# Tuning a nanobody against a DUF5333 domain-containing protein

The starting design was a nanobody (VHH) of 120 residues whose three binding loops, CDR1 to CDR3, lay against a mostly helical surface. Its target was a DUF5333 domain-containing protein from Rhodobacterales, or possibly one domain of that protein.

Target sequence: MTLRPLCLTLAALLTSAPAFADLKDERRISEGLITVGIAYEISEVCPDISARKIRGLRYLLALKSAASGLGYSSDEIDAYIDDDVEKDRLEVIARQRLAALGARKGDVAAHCAVGRAQVAQDTQVGRLLNPR

Starting design: EVQLVESGGGLVQPGGSLRLSCTTSTSLGFVNRGGWYRQAPGKQRELVASINSGGSTNYADSMKGRFTISRDNARNTVFLEMNNLTTEDTAVYYCNAKVLSFKSGTSDYWGQGTQVTVSS

Modelled complex:
């Protein structure tokens, strides 16, 4: 009387997603890039707020390190950052989020107000900005 | 603005060697990809070699085995070691750097070029 026919191959389900491994689908990375894009746009539009450029570059390096920690090669990461199509897609998202925050294209005062709110709230966007 | 300064060009005999240096005014940690291009008279500028921040290299097919690109982060310098030079390697060699940009990408910077002349 043997009631142990087979150990099911449940392990096969764990490999059903060689799941890609596409940096555009890594939300931690793309959200970080959108954050930089929002801060950049505020600093370009609002004359009273400047970008903390070195802090921004260090944040970008931290995002590259995060992508490497997820298993992406340096060639894959560089190709992603240099991809003009992906850059354009993320810029559209950044503009949409600024509009949702009240900073519509062409509205300088709204961009300044959003930027100051981000700084006051100590958001990641705010940490990339220097008001005044 | 990032500045790139090339050095190490000059006159060399066929079969000889040269080492080109490109020193950047920014930390190489912000340089996503550094590279060397060349332009011979009457020809288009062409890639010779490039190296990314992780050390991954790319060589034009005709350069493989003769040229070696490397980087030294402590000196903010990208090197091109050129061996077994021929007259066909005579060109102006330009350093290029794709530097991380606050605008969620990279910006390209170019040096002014250094002349390499291979002649008996």
């Amino acid at each position: 009387m043997t009631l142990r026919p087979l150990c099911l191959t449940l392990a096969a389900l764990l490999t059903s997603a060689p799941a890609f491994a596409d940096l555009k689908d890594e939300r931690r990375i793309s959200e970080g890039l959108i954050t930089v894009g929002i801060a950049y746009e505020i600093s370009e539009v609002c004359p009273d707020i400047s970008a903390r450029k070195i802090r921004g570059l260090r944040y970008l390096l931290a995002l590259k390190s995060a992508a490497s920690g997820l298993g992406y090669s340096s060639d894959e990461i560089d190709a992603y950052i240099d991809d003009d199509v992906e850059k354009d897609r993320l810029e559209v998202i950044a503009r949409q989020r600024l509009a949702a925050l009240g900073a519509r294209k062409g509205d300088v005062a709204a961009h300044c107000a959003v930027g100051r709110a981000q700084v006051a709230q100590d958001t990641q966007v705010g940490r990339l900005l220097n008001p005044r | 603005e990032v500045q790139l300064v090339e050095s190490g060009g000059g006159l060399v005999q066929p079969g000889g060697s040269l080492r080109l240096s490109c020193t950047t005014s920014t930390s190489l940690g912000f340089v996503n990809r550094g590279g060397w291009y060349r332009q011979a008279p009457g020809k288009q500028r062409e890639l010779v070699a490039s190296i990314n921040s992780g050390g991954s290299t790319n060589y034009a097919d005709s350069m493989k085995g003769r040229f070696t690109i490397s980087r030294d982060n402590a000196r903010n310098t990208v090197f091109l070691e050129m061996n077994n030079l021929t007259t066909e390697d005579t060109a102006v060699y330009y350093c290029n750097a794709k530097v991380l940009s606050f605008k969620s990408g990279t910006s390209d910077y170019w040096g002014q070029g250094t002349q390499v002349t291979v002649s008996s």

Residues are numbered sequentially along each chain, not by an antibody scheme. In CDR1, binder Phe30 rested on target Leu57 and Leu61, binder Asn32 hydrogen-bonded to target Lys64 and Asp78, and binder Arg33 formed a salt bridge with target Asp75. From CDR2, Asn52, Ser53 and Ser56 made hydrogen bonds spread over target Lys64, Ser74, Asp75 and Asp78. CDR3 supplied packing through Leu100, Phe102 and Lys103, while its Thr106 hydrogen-bonded to target Asp82.

Each variant was made by mutating the best binder design so far, called the template. All structures and effects described here were computed, and none was confirmed by experiment.

1. F30M replaced the binder ring that lay on target Leu57 and Leu61 with a flexible methionine. The predicted effect was neutral, and the starting design remained the template. Met30 covered the same leucines, suggesting that this contact did not strictly require a ring.

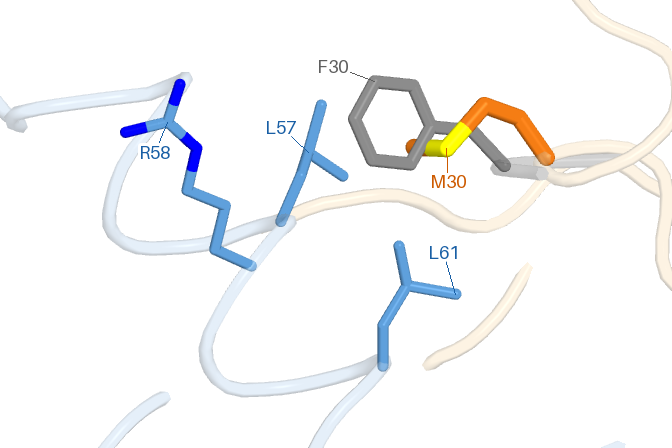
F30M beside target Leu57, Arg58 and Leu61, with the old side chain in gray, the new one in orange and target residues in blue. Only one of the repeated predictions is pictured each time, with dashes for its possible hydrogen bonds; the text counts only contacts that most of the models share.

2. This variant combined F30M, over the same leucines, with L100W, where the binder's leucine had touched target Leu61, Lys64 and Ile81. It was a poorer predicted binder and was set aside. Its placement on the target was too uncertain to read contacts from. Since F30M alone had been neutral, tryptophan was the likelier cause, perhaps because of its bulk.

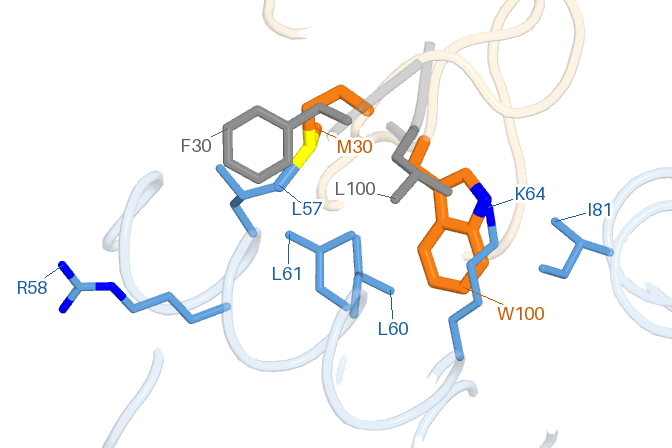
L100W and F30M with target Leu57, Arg58, Leu60, Leu61, Lys64 and Ile81.

3. F30E put glutamate in place of the phenylalanine on target Leu57 and Leu61. The predicted effect was strongly negative. No reliable bound arrangement emerged, but a charge is costly to remove from water, and two leucines would probably offer nothing in return.

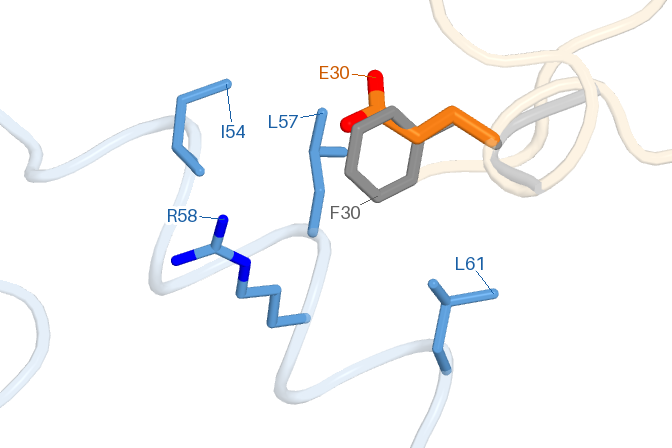
F30E, overlaid on the template's pose, near target Ile54, Leu57, Arg58 and Leu61.

4. R33I and S104D came together. Binder Arg33 had paired with target Asp75, whereas binder Ser104 only grazed target Ile81 and Lys87. The variant was expected to be a much weaker binder, and it could not be placed with confidence. Losing the salt bridge, adding an acid to CDR3, or both could have been responsible.

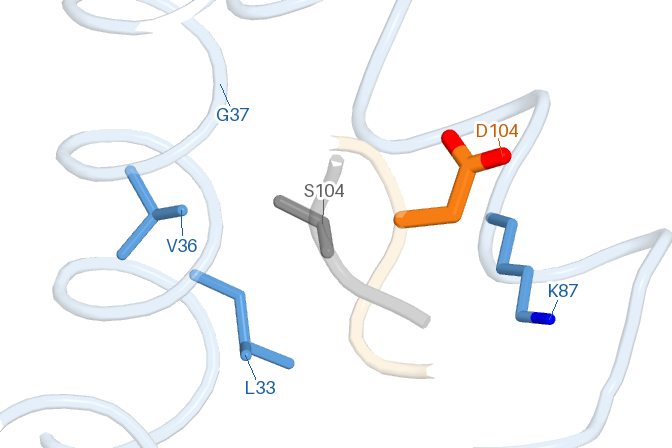
S104D with target Leu33, Val36, Gly37 and Lys87.

5. L100K introduced lysine where leucine had sat against target Leu61, Lys64 and Ile81. The result was a far poorer predicted binder, with no dependable model of its contacts. A positive charge plausibly fitted badly among nonpolar side chains and next to the target's own lysine.

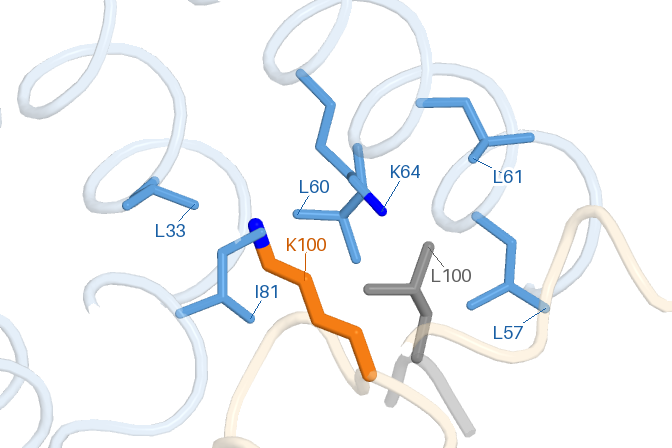
L100K, overlaid on the template's pose, among target Leu33, Leu57, Leu60, Leu61, Lys64 and Ile81.

6. S53K and T106R exchanged two small hydroxyl side chains, hydrogen-bonded to target Lys64 and Asp82 respectively, for long basic ones. Together they had a large negative predicted effect, and the binding geometry was left uncertain. Repulsion from target Lys64 or crowding at either site was possible, but the two mutations were not separated.

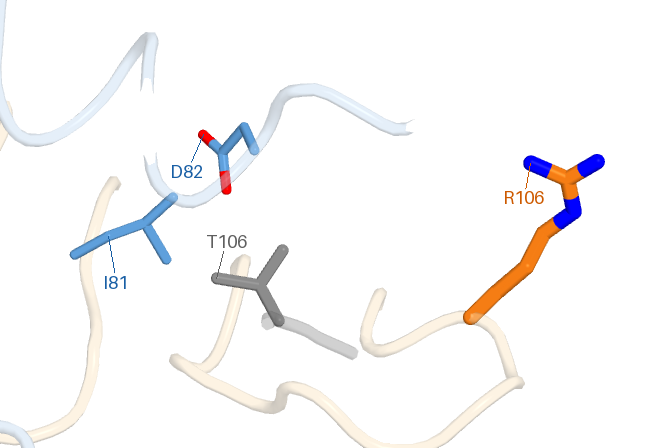
T106R, overlaid on the template's pose, beside target Ile81 and Asp82.

7. F30Y added a hydroxyl to the ring resting on target Leu57 and Leu61. This variant was a better predicted binder and became the template. Binder Tyr30 touched the same two leucines, so the nonpolar contact survived, but the contacts did not explain its advantage over phenylalanine.

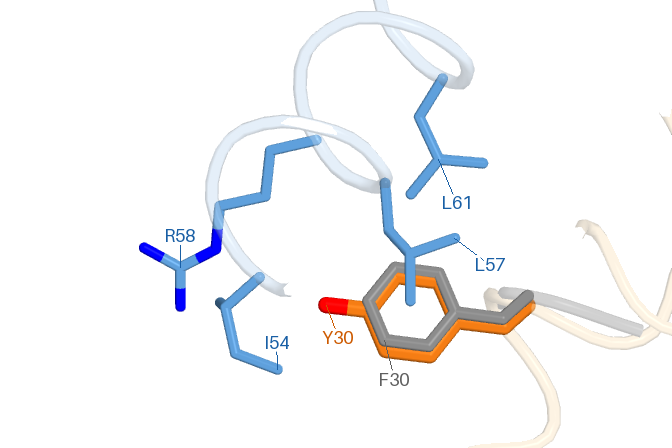
F30Y with target Ile54, Leu57, Arg58 and Leu61.

8. K103I swapped the lysine lying against target Tyr40 for isoleucine. The predicted effect was negative. Binder Ile103 still met that tyrosine, but its neighbor Phe102 lost contact with target Ala39 and Leu128. A side chain branched close to the backbone may have shifted the loop.

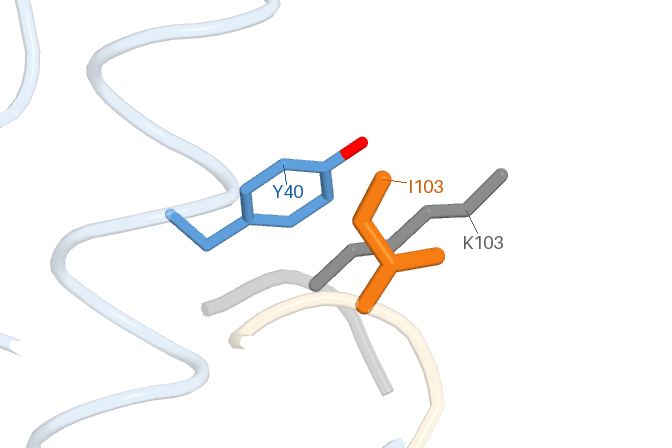
K103I beside target Tyr40.

9. G29A was paired with F102L. Binder Gly29 had only brushed target Leu61, while binder Phe102 lay among target Val36, Ala39, Tyr40, Ala51, Gly56 and Leu128. The variant was expected to be a stronger binder, and both mutations joined F30Y in the template. On the binder, Ala29 stayed peripheral, Leu102 touched target Val36 and Gly56, and Leu100 gained contact with target Leu60. The smaller side chain may have let CDR3 settle, or alanine may have steadied CDR1; neither was tested alone.

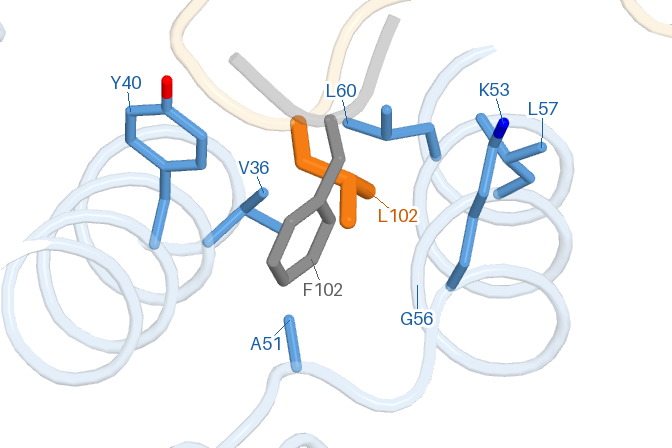
F102L among target Val36, Tyr40, Ala51, Lys53, Gly56, Leu57 and Leu60.

10. N32G and S56P changed an asparagine that hydrogen-bonded to target Lys64 and Asp78 and a serine that hydrogen-bonded to target Asp75. The pair gave a poorer predicted binder. Both new residues made only marginal contact, and the bonds from binder Asn52 to target Asp78 and from binder Ser53 to target Lys64 disappeared. Binder Ser53 turned to target Asp78 and binder Thr106 met target Ile81, but these gains apparently did not repair the polar network.

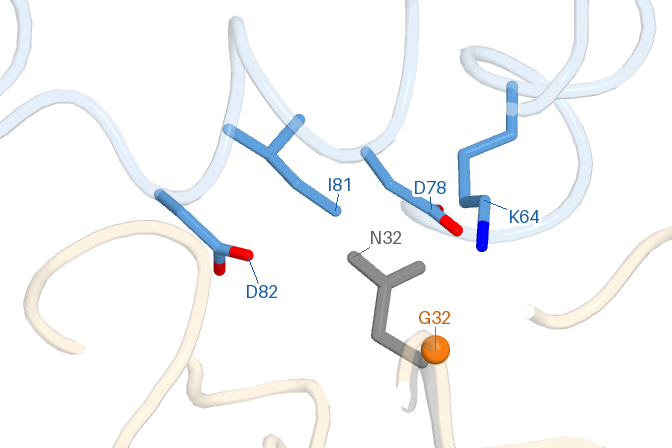
N32G with target Lys64, Asp78, Ile81 and Asp82.

11. G105F placed a ring where glycine had scarcely reached target Ile81 and Lys87. The predicted effect was positive, and the mutation was carried forward. Binder Phe105 nestled against target Leu33, Val36, Lys87 and Leu90. Target Lys87 also gained hydrogen bonds to the backbone of binder Ser104 and to both backbone and side chain of binder Thr106. The ring probably covered unused nonpolar surface and anchored the adjacent loop.

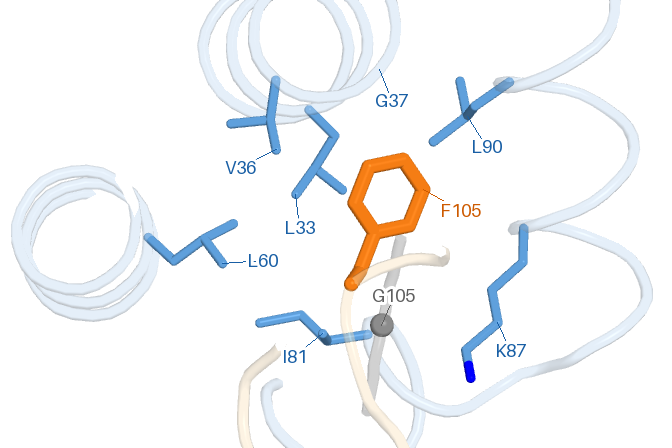
G105F among target Leu33, Val36, Gly37, Leu60, Ile81, Lys87 and Leu90.

12. S101V altered a serine in glancing contact with target Leu57 and Leu60. Predicted binding was essentially unchanged, and the template stayed as it was. Valine engaged those leucines just as lightly, so its nonpolar surface probably had little to cover.

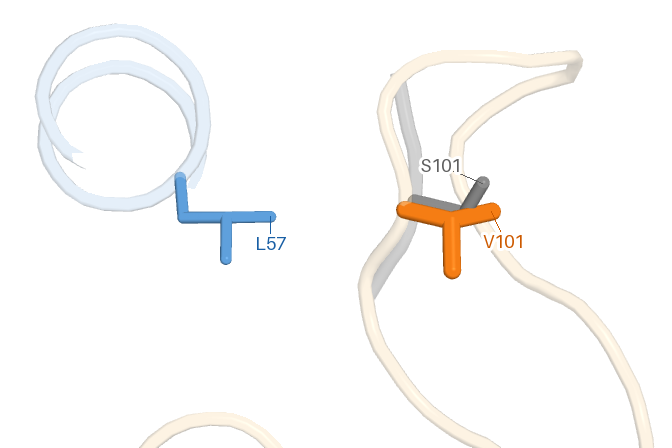
S101V near target Leu57.

13. Y30L and L100V shortened two binder side chains: the tyrosine on target Leu57 and Leu61, and the leucine on target Leu60, Leu61 and Lys64. This variant was expected to be a weaker binder. Leu30 kept both partners, but Val100 retained only target Leu60. Among other shifts, binder Leu102 left target Val36 and binder Lys98 lost its salt bridge to target Asp82, although binder Arg33 gained one to target Asp78. Valine's shorter reach was a plausible cause, but losing the tyrosine could also have mattered.

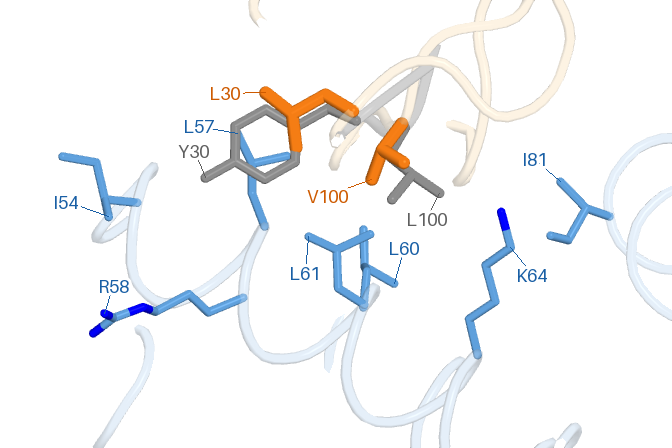
L100V and Y30L with target Ile54, Leu57, Arg58, Leu60, Leu61, Lys64 and Ile81.

14. N32K replaced the asparagine that now hydrogen-bonded to target Lys64 and leaned on target Asp78. The predicted effect was negative. Binder Lys32 touched target Ile81 and formed salt bridges with target Asp78 and Asp82, and binder Arg33 also paired with Asp78. However, the asparagine's hydrogen bond was gone, binder Lys98 lost target Asp82, and binder Phe105 lost target Leu90. The new salt bridges seemed to displace more useful interactions.

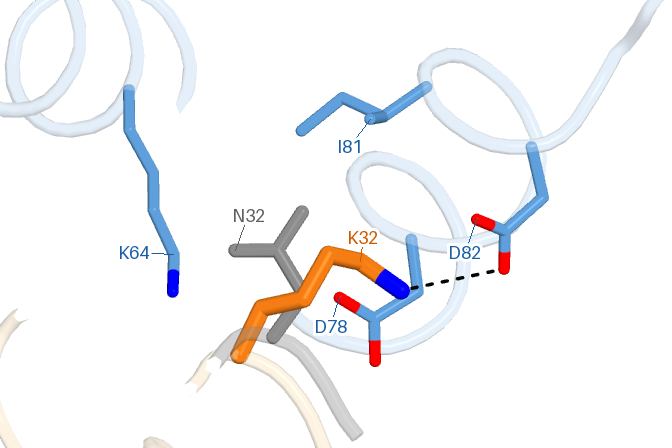
N32K with target Lys64, Asp78, Ile81 and Asp82.

15. T106Q lengthened a binder residue that touched target Ile81 and hydrogen-bonded to target Asp82 and Lys87. The predicted effect was about neutral, so threonine stayed. Glutamine kept the first two partners but not Lys87. Binder Lys98 lost its salt bridge to target Asp82 while binder Arg33 gained one to target Asp78, so gains and losses may have roughly balanced.

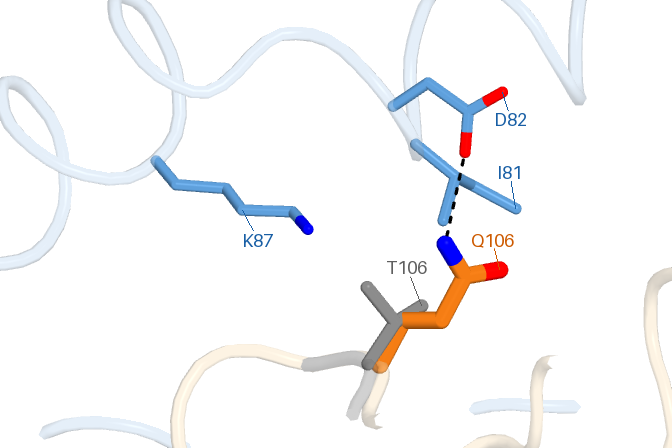
T106Q beside target Ile81, Asp82 and Lys87.

16. L102E put an acid in place of the leucine that by now contacted target Val36, Tyr40 and Gly56. The variant was a poorer predicted binder and was not kept. Binder Glu102 lay against target Tyr40 and Lys53 without forming a salt bridge, and binder Ser104 lost a hydrogen bond to target Glu91. The charge probably suited this largely nonpolar spot less well than leucine did.

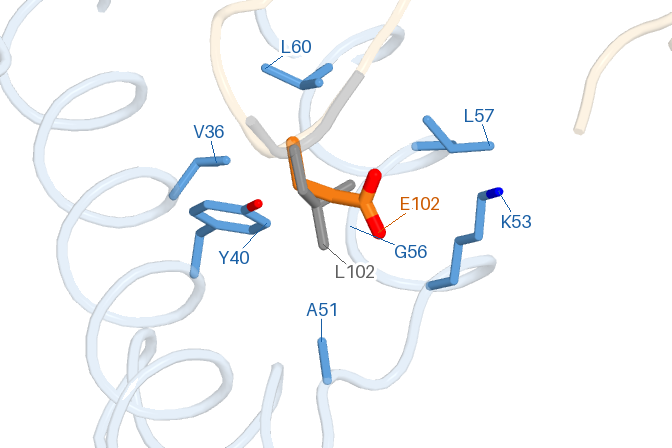
L102E among target Val36, Tyr40, Ala51, Lys53, Gly56, Leu57 and Leu60.

The best design overall was variant 11, carrying G29A, F30Y, F102L and G105F. It was a far better predicted binder than the starting design, and its interface was modelled with confidence.

Final design: EVQLVESGGGLVQPGGSLRLSCTTSTSLAYVNRGGWYRQAPGKQRELVASINSGGSTNYADSMKGRFTISRDNARNTVFLEMNNLTTEDTAVYYCNAKVLSLKSFTSDYWGQGTQVTVSS

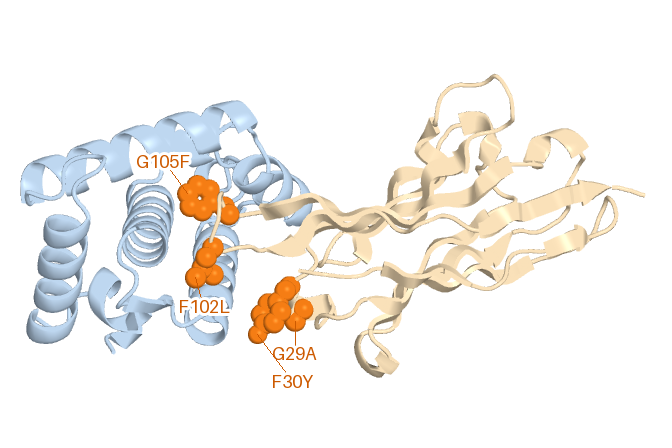
The whole final complex, with the target in pale blue, the binder in pale orange and side chains that differ from the start as orange spheres.

Against this target, the predictions favored uncharged, well-fitted side chains at four binder positions. These were tyrosine at 30 over target Leu57 and Leu61; leucine at 100 against target Leu60, Leu61 and Lys64; leucine at 102, introduced together with Ala29, by target Val36, Tyr40 and Gly56; and phenylalanine at 105 on target Leu33, Val36, Lys87 and Leu90.

They also favored keeping the surrounding polar contacts. Binder Asn32, Arg33, Asn52, Ser53 and Ser56 served target Lys64, Ser74, Asp75 and Asp78, while binder Lys98, Ser104 and Thr106 engaged target Asp82, Lys87 and Glu91. Valine at binder position 101 and glutamine at 106 were tolerated without benefit.

The binder changes they disfavored were glutamate at 30 or 102, lysine at 32 or 100, isoleucine at 103, probably tryptophan at 100, joint shortening of 30 and 100, and the paired mutations that removed polar partners. A new contact was best judged alongside whatever it displaced.